Engineer: The target is an HD domain-containing protein from Bacillota.

Target sequence: MERINKILIHLKYIDYLNRNFESEKTRVFCHHDLRHAIDVSRVAYILALEENLNIKKDLIYAAGLLHDIGRWQEYLTGMDHALISAQFAPEILKSCGFTPSEENIICCAIRNHRKERAQNMSLDRILYRSDKLSRPCNECLAIHQCKRFSPREKPKLHY

Starting binder sequence: GRFTPRQRRALRAFRRKLAALAARRREFRETHPDDDGEEGEANDEEFNRGVRRAFNELLAALRGDMDDDIRALLRAYKREYRENLKIELDFQ

A model of the two together, with the target as the first chain:
Amino acid sequence: MERINKILIHLKYIDYLNRNFESEKTRVFCHHDLRHAIDVSRVAYILALEENLNIKKDLIYAAGLLHDIGRWQEYLTGMDHALISAQFAPEILKSCGFTPSEENIICCAIRNHRKERAQNMSLDRILYRSDKLSRPCNECLAIHQCKRFSPREKPKLHY
Amino acid sequence: GRFTPRQRRALRAFRRKLAALAARRREFRETHPDDDGEEGEANDEEFNRGVRRAFNELLAALRGDMDDDIRALLRAYKREYRENLKIELDFQ
Repeated sequence: MERINKILIHLKYIDYLNRNFESEKTRVFCHHDLRHAIDVSRVAYILALEENLNIKKDLIYAAGLLHDIGRWQEYLTGMDHALISAQFAPEILKSCGFTPSEENIICCAIRNHRKERAQNMSLDRILYRSDKLSRPCNECLAIHQCKRFSPREKPKLHY
Repeated sequence: GRFTPRQRRALRAFRRKLAALAARRREFRETHPDDDGEEGEANDEEFNRGVRRAFNELLAALRGDMDDDIRALLRAYKREYRENLKIELDFQ
């Protein structure tokens, strides 16, 4: 986990998360902050363990921490935040000691995290699923406005 | 500068259309819990379709005024949109 702690203190990572925060100040639904990124990482790791997937913990956590770092750009330009995040991630990963092969695996998962597709790798799929399963709906003040829930449906804790 | 007054007017109109598209997509993001599922896909398609339309209008506005500098800029847009939106813009 040493490489993951390097990501958390990386100046560009902090800057991108601050920009996400500023872009989402008026958002009534769940935010894409550090708490979200950590929750996604933890749930993805749990899924990997439950499915007996042989994926390094650091790759899972790096994908979770970095998957939304381009969100502020999508708010400004309309560009796909998954593709933008995948473009921003290599500089951070390289400076935190990830190899080019590891960077490719992580960036592929980030690039594909918005949709589940048959050709997706195992990391791609658990990142996609964990992004959905880690939503903090139990504390959401806007749950009755959320299209994910029918009017009487209550949120459930999954992980 | 580098571009004629007609070229500059066409580029300003294009950028204004892109800014309007980005603002509508931002409004969607601010009012929807996430960007996946049928609504998210429809929003992606609406944005992409709007970008294609704005680009085609730019090409029409530049008809007969295509020098090497404007062509280089259009190729840069084509490359950017393919990479960041998976959109192929038709231009020669």

All structures and binding effects discussed here are inferred by computation rather than measured.

In the first trial, which way does affinity move with leucine in place of the binder's Glu30?

Analyst: Sharply upward, in the prediction. Glu30, on helix 1, hydrogen-bonds to the target's Thr26, whereas leucine rests against Arg27 and Tyr75. The tyrosine ring and the arginine's carbon stem probably suit a nonpolar neighbor. Binder Asp34 also gains a salt bridge to target Arg27. This design becomes the parent for the next trial.

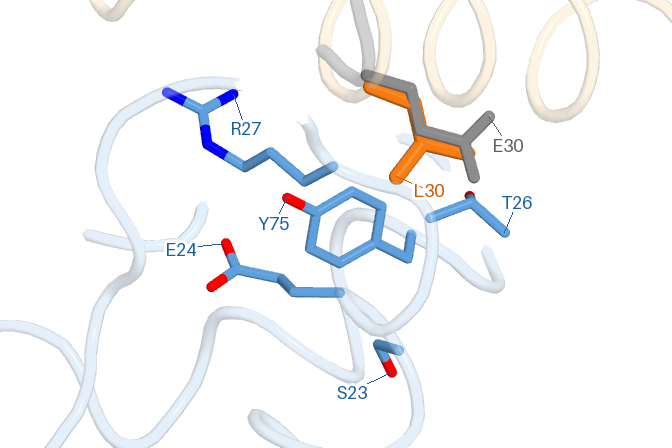
Leucine (orange) in place of Glu30 (gray), with target Thr26, Arg27 and Tyr75 among the residues in blue. The close-ups each come from a single predicted structure, whose polar contacts are dashed; the discussion ignores those that don't recur across predictions.

Engineer: Should I prioritize valine in place of Glu83?

Analyst: Yes; predicted binding rises. On helix 3, the glutamate only grazes target Leu83, and valine grazes Leu83 and Gln87. Removing a charge beside a leucine may help, but such faint contacts explain little. Val83 joins Leu30 in the parent.

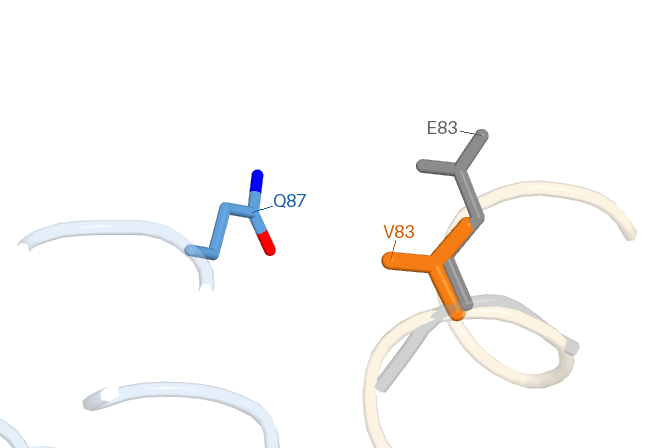
Valine in place of Glu83, with target Gln87.

Engineer: Is glycine in place of Pro33, with methionine in place of Glu80, an upgrade?

Analyst: No, a large predicted downgrade. The loop proline sits against target Phe29 and Cys146, while glycine merely brushes Arg27 and Phe29. Binder position 80 meets target Met79 either way. Losing proline's ring and rigidity is the likelier cause, though the substitutions are not separated.

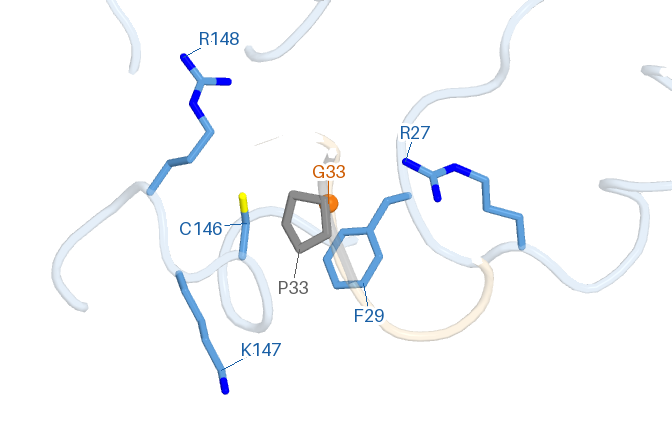
Glycine in place of Pro33, with target Arg27, Phe29 and Cys146.

Engineer: Where does affinity go with alanine in place of Leu85?

Analyst: Downward, as modelled. Leu85, on helix 3, leans on target Met79. Alanine makes no lasting contact, and binder Asn84 also comes away from that methionine, which suggests that covering it takes a longer nonpolar side chain.

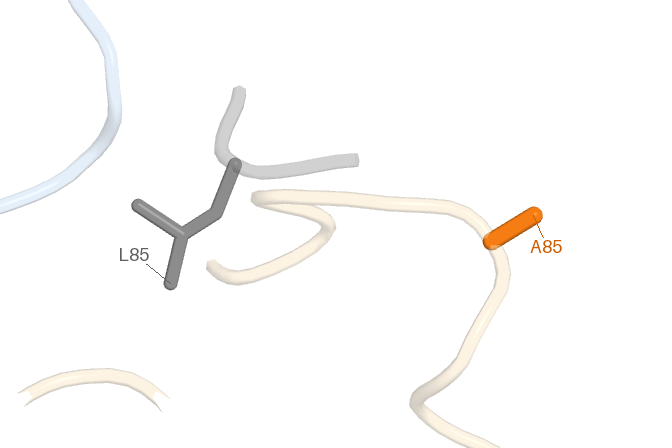
Alanine in place of Leu85, with the old binder overlaid on the new pose and no target residue near enough to draw.

Engineer: Should I prioritize a binder with valine in place of Arg29 and phenylalanine in place of Glu80?

Analyst: No, deprioritize it; predicted binding falls. Valine keeps the backbone hydrogen bond to target Arg27 and the contact with Tyr75, but loses the salt bridge to Glu74. Phenylalanine reaches target Thr77 as well as Met79, while binder Asn84 loses its backbone hydrogen bond to target Asp80. Either substitution could be responsible.

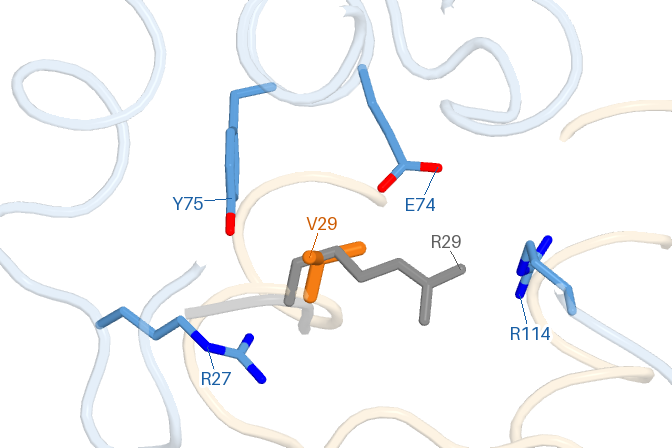
Valine in place of Arg29, with target Arg27, Glu74, Tyr75 and Arg114.

Engineer: Is methionine in place of Arg29 an upgrade on its own?

Analyst: No, a computed downgrade. Methionine avoids arginine's closeness to the like-charged target Arg114 and trades the Glu74 salt bridge for packing. Over on helix 3, Asn84 loses its hold on target Asp80 and Ile84, and Leu85 leaves target Met79. Those distant losses may matter as much as the local exchange.

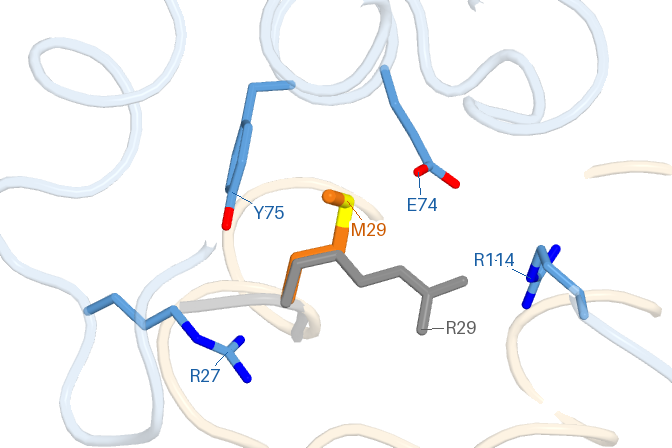
Methionine in place of Arg29, with target Arg27, Glu74, Tyr75 and Arg114.

Engineer: Which way does affinity move with methionine in place of Arg26?

Analyst: Steeply downward, by prediction. Both side chains lie against target Tyr75 from helix 1. Binder Leu30 loses a backbone hydrogen bond to target Val28, but the contacts do not account for so large a drop.

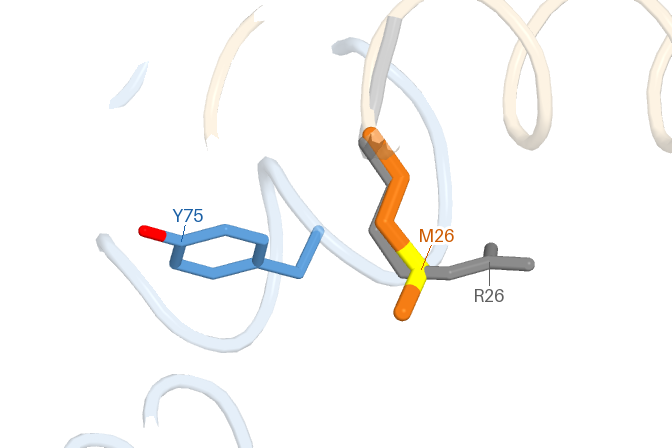
Methionine in place of Arg26, with target Tyr75.

Engineer: Does valine in place of Arg26, with tyrosine in place of Thr31, deserve priority?

Analyst: No; expected binding falls a long way. Valine still meets target Tyr75, and tyrosine, like threonine, only skims target Phe29. Together with the previous trial, this hints that Arg26 supplies something beyond simple packing, although Tyr31 may share the blame.

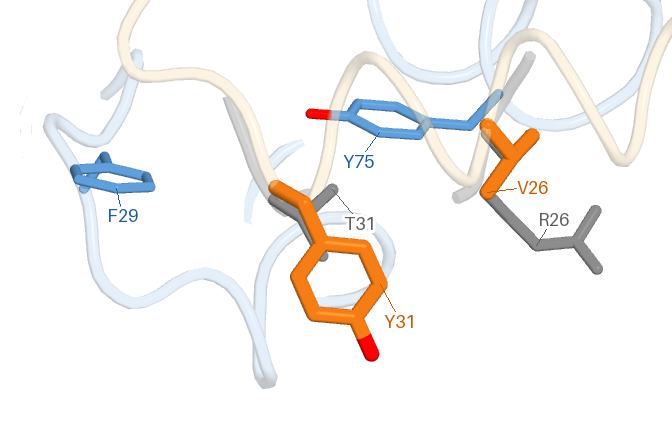
Valine in place of Arg26 and tyrosine in place of Thr31, with target Phe29 and Tyr75.

Engineer: Is glutamate in place of Asp34 an upgrade?

Analyst: No, a predicted downgrade. From the binder's loop, aspartate forms salt bridges with target Arg27 and Arg71 and hydrogen-bonds to target His32 and Arg148. Of these bonds, glutamate keeps only the Arg71 bridge, and it lies against Arg135 and Arg148. The charge is the same, so the extra methylene probably moves the carboxylate out of position.

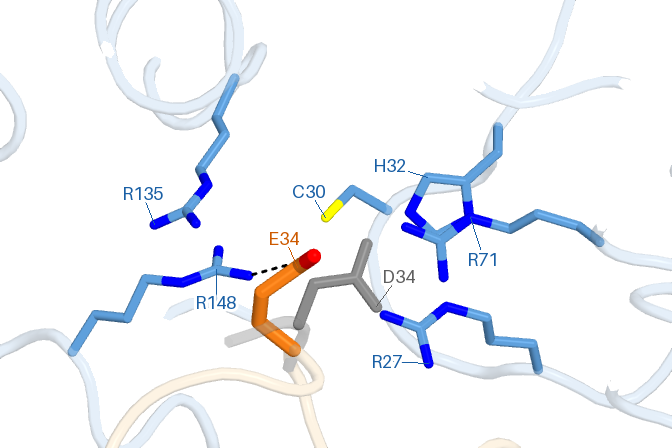
Glutamate in place of Asp34, with target Arg27, His32, Arg71, Arg135 and Arg148.

Engineer: What happens to affinity with glutamine in place of Asn84?

Analyst: It is predicted to drop. Asn84 nestles against target Met79 and Ile84 and bonds backbone to backbone with Asp80. Glutamine still touches Met79 and hydrogen-bonds to Asp80's backbone, but the main-chain pairing and Ile84 contact go. Binder Leu85 and Lys86 also lose their packing, so the longer side chain may unseat this end of helix 3.

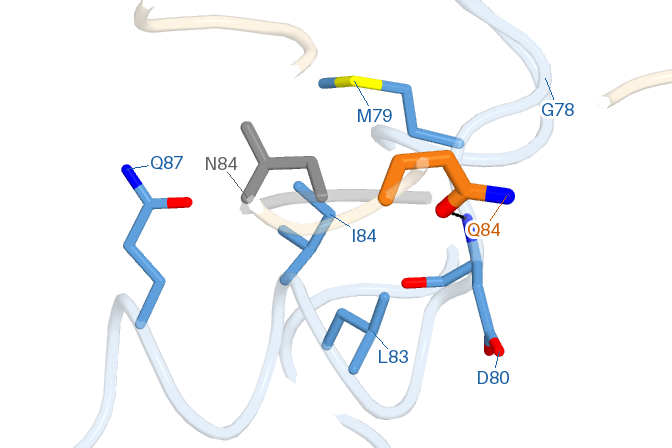
Glutamine in place of Asn84, with target Met79, Asp80 and Ile84.

Engineer: Should I prioritize tryptophan in place of Asn84?

Analyst: No; computed binding falls. Tryptophan spreads across target Met79, Leu83, Ile84 and Gln87, but it too lacks the main-chain pairing with Asp80. Broader coverage apparently does not make up for that.

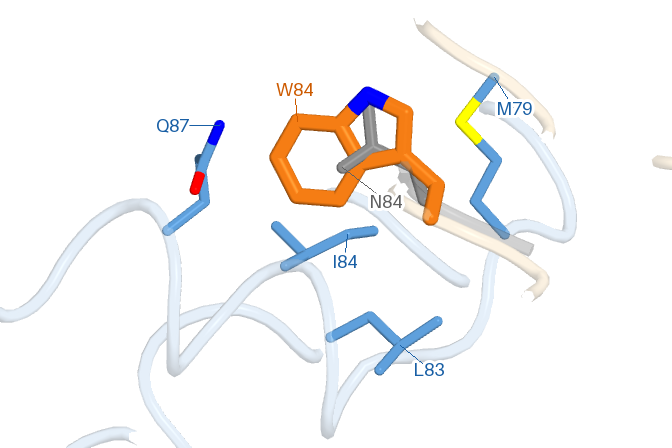
Tryptophan in place of Asn84, with target Met79, Leu83, Ile84 and Gln87.

Engineer: Is phenylalanine in place of Val83, with tryptophan in place of Lys86, an upgrade?

Analyst: No, it is modelled as a downgrade. Phenylalanine settles onto target Leu83, but tryptophan gives up lysine's contact there and finds no stable partner. Binder Glu80 leaves target Met79, and Asn84 loses target Asp80 and Ile84. The added bulk may displace helix 3, though neither substitution can be singled out.

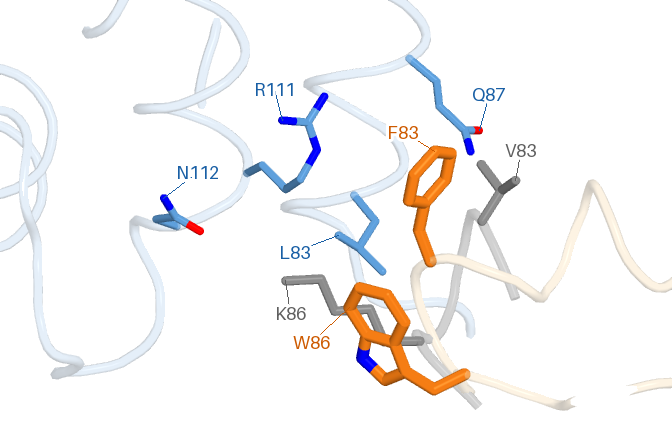
Phenylalanine in place of Val83 and tryptophan in place of Lys86, with target Leu83, Gln87 and Arg111.

Engineer: Which direction does affinity take with tryptophan in place of Leu30?

Analyst: Far downward, in the prediction. Tryptophan retains target Arg27 and Tyr75 and extends to Ser23, Glu24 and Thr26, but lacks leucine's backbone bond to Val28. Binder Asn84 and Lys86 lose contacts too. A ring this large may shift how the whole binder sits.

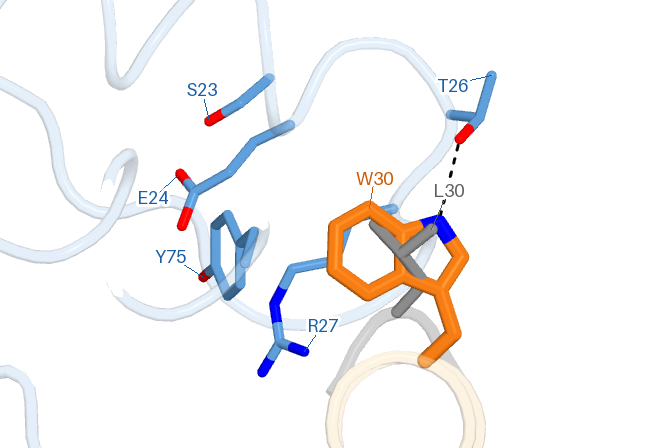
Tryptophan in place of Leu30, with target Ser23, Glu24, Thr26, Arg27 and Tyr75.

Engineer: Should I prioritize leucine in place of Arg29, together with glycine in place of Lys86?

Analyst: Yes; predicted binding rises. Leucine keeps the backbone bond to target Arg27 and lies against Glu74 and Tyr75, giving up the salt bridge but removing a positive charge near Arg114. Glycine scarcely reaches target Leu83, where lysine rested. Unlike with methionine at 29, the contacts of binder Asn84 and Leu85 survive, which may explain the difference. The credit belongs to the pair, and both enter the parent.

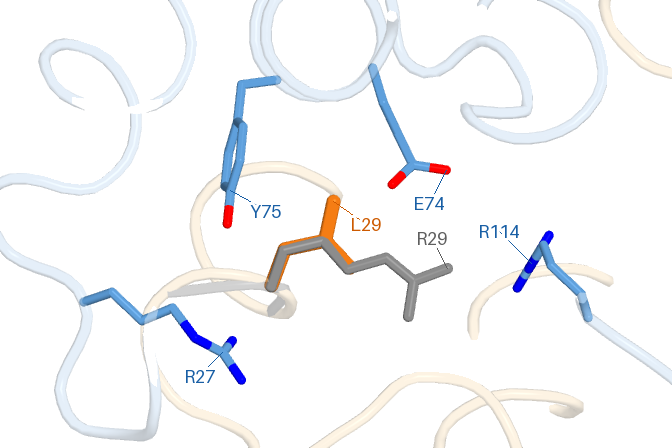
Leucine in place of Arg29, with target Arg27, Glu74, Tyr75 and Arg114.

Engineer: Is phenylalanine in place of Asn84 an upgrade on that parent?

Analyst: No, more of a predicted sidegrade. Phenylalanine preserves the contacts with target Met79 and Ile84 and adds Gln87. It also keeps the main-chain pairing with Asp80 that glutamine and tryptophan lose, which may be why it is tolerated. The parent keeps Asn84.

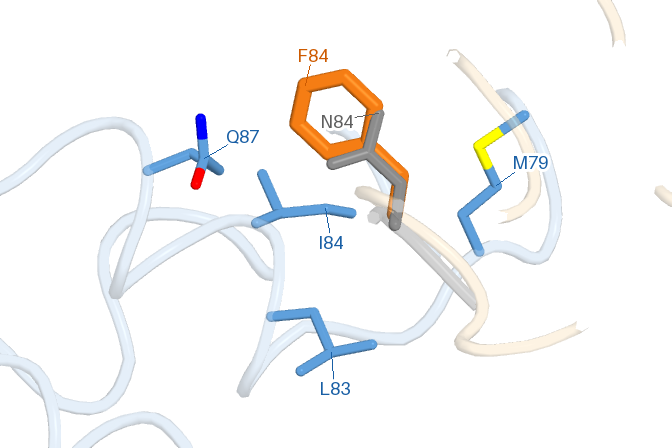
Phenylalanine in place of Asn84, with target Met79, Leu83, Ile84 and Gln87.

Engineer: Where does affinity move with proline in place of Asp35 and valine in place of Phe47?

Analyst: Downward, as computed. Proline forfeits the salt bridge to target Arg114, and binder Asp36 picks up that arginine while losing target Lys132. On helix 2, valine hardly reaches target Gly78, which phenylalanine covers, and binder Arg25 loses its hydrogen bond to that glycine. Lost charge pairing and lost packing could each contribute.

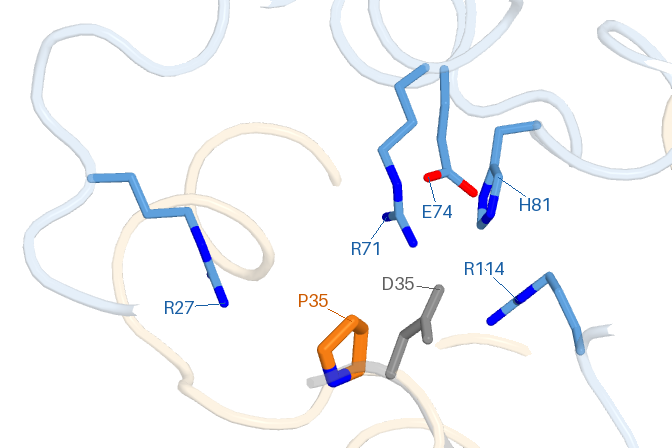
Proline in place of Asp35, with target Arg71, Glu74 and Arg114.

Engineer: Should I prioritize tryptophan in place of Glu39?

Analyst: There is no particular reason to; predicted binding is about the same. The helix 2 glutamate forms a salt bridge with target Lys147, whereas tryptophan lies along Lys147 and Arg148. The new packing may roughly offset the lost bridge. Glu39 stays.

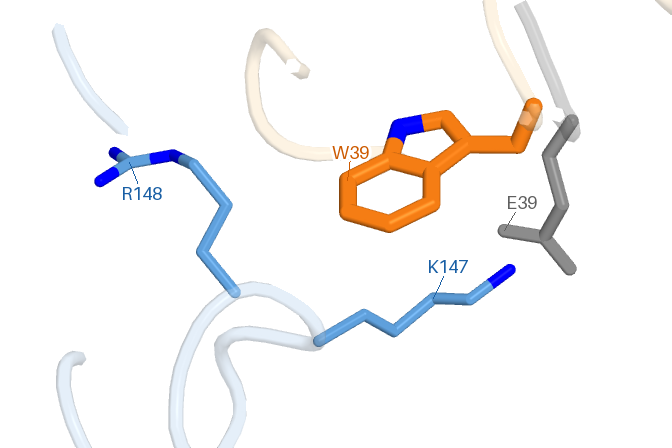
Tryptophan in place of Glu39, with target Lys147 and Arg148.

Engineer: Is threonine in place of Asn84 an upgrade?

Analyst: No, a sidegrade in the prediction. Threonine reproduces asparagine's contacts with target Met79 and Ile84 and its main-chain pairing with Asp80, again suggesting that backbone placement matters more here than side-chain size. The parent is unchanged.

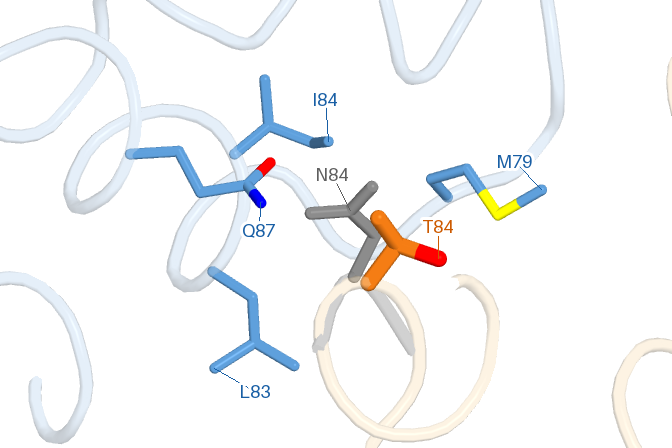
Threonine in place of Asn84, with target Met79, Leu83, Ile84 and Gln87.

Engineer: Which design comes out best overall?

Analyst: The one with leucine in place of both Arg29 and Glu30, valine in place of Glu83 and glycine in place of Lys86. It is predicted to bind far better than the start, and its interface is modelled with confidence.

Its sequence: GRFTPRQRRALRAFRRKLAALAARRREFLLTHPDDDGEEGEANDEEFNRGVRRAFNELLAALRGDMDDDIRALLRAYKREYRVNLGIELDFQ

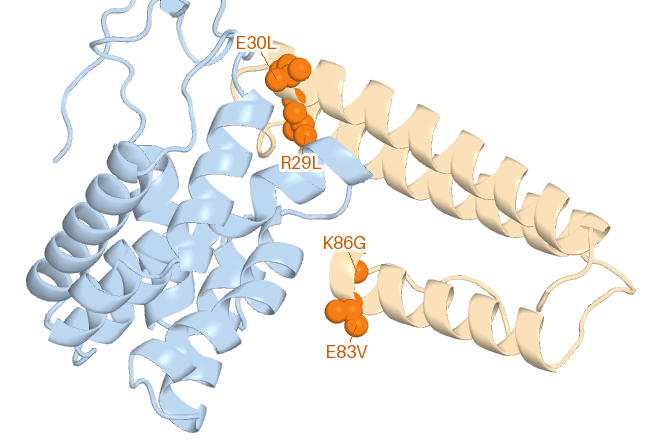
The whole final complex, with the target pale blue, the binder pale orange and the side chains that differ from the start as orange spheres.

Engineer: What does this target want from a binder?

Analyst: On helix 1, the predictions favor medium-sized nonpolar side chains around target Tyr75. Leu30 gives the clearest gain, and tryptophan there fares far worse. Leu29 is supported only alongside Gly86. Arg26 is best retained, although its contacts do not reveal why.

In the following loop, they favor Pro33 against target Phe29 and Cys146, and aspartates at 34 to 36 facing the target's basic patch, including Arg114, Lys132, Arg135 and Arg148. Lengthening Asp34 is disfavored. The case for Pro33 and Asp35, and for Phe47 over target Gly78, rests on paired substitutions, and that for Asp36 on contacts alone. Binder position 39 accepts glutamate or tryptophan.

On helix 3, they favor valine over glutamate at 83, leucine at 85 against target Met79, and a residue at 84 that preserves the backbone bond to target Asp80, as asparagine, threonine and phenylalanine do. Throughout, they disfavor stripping away nonpolar anchors, or adding bulk that gains local contact while loosening the rest of the interface.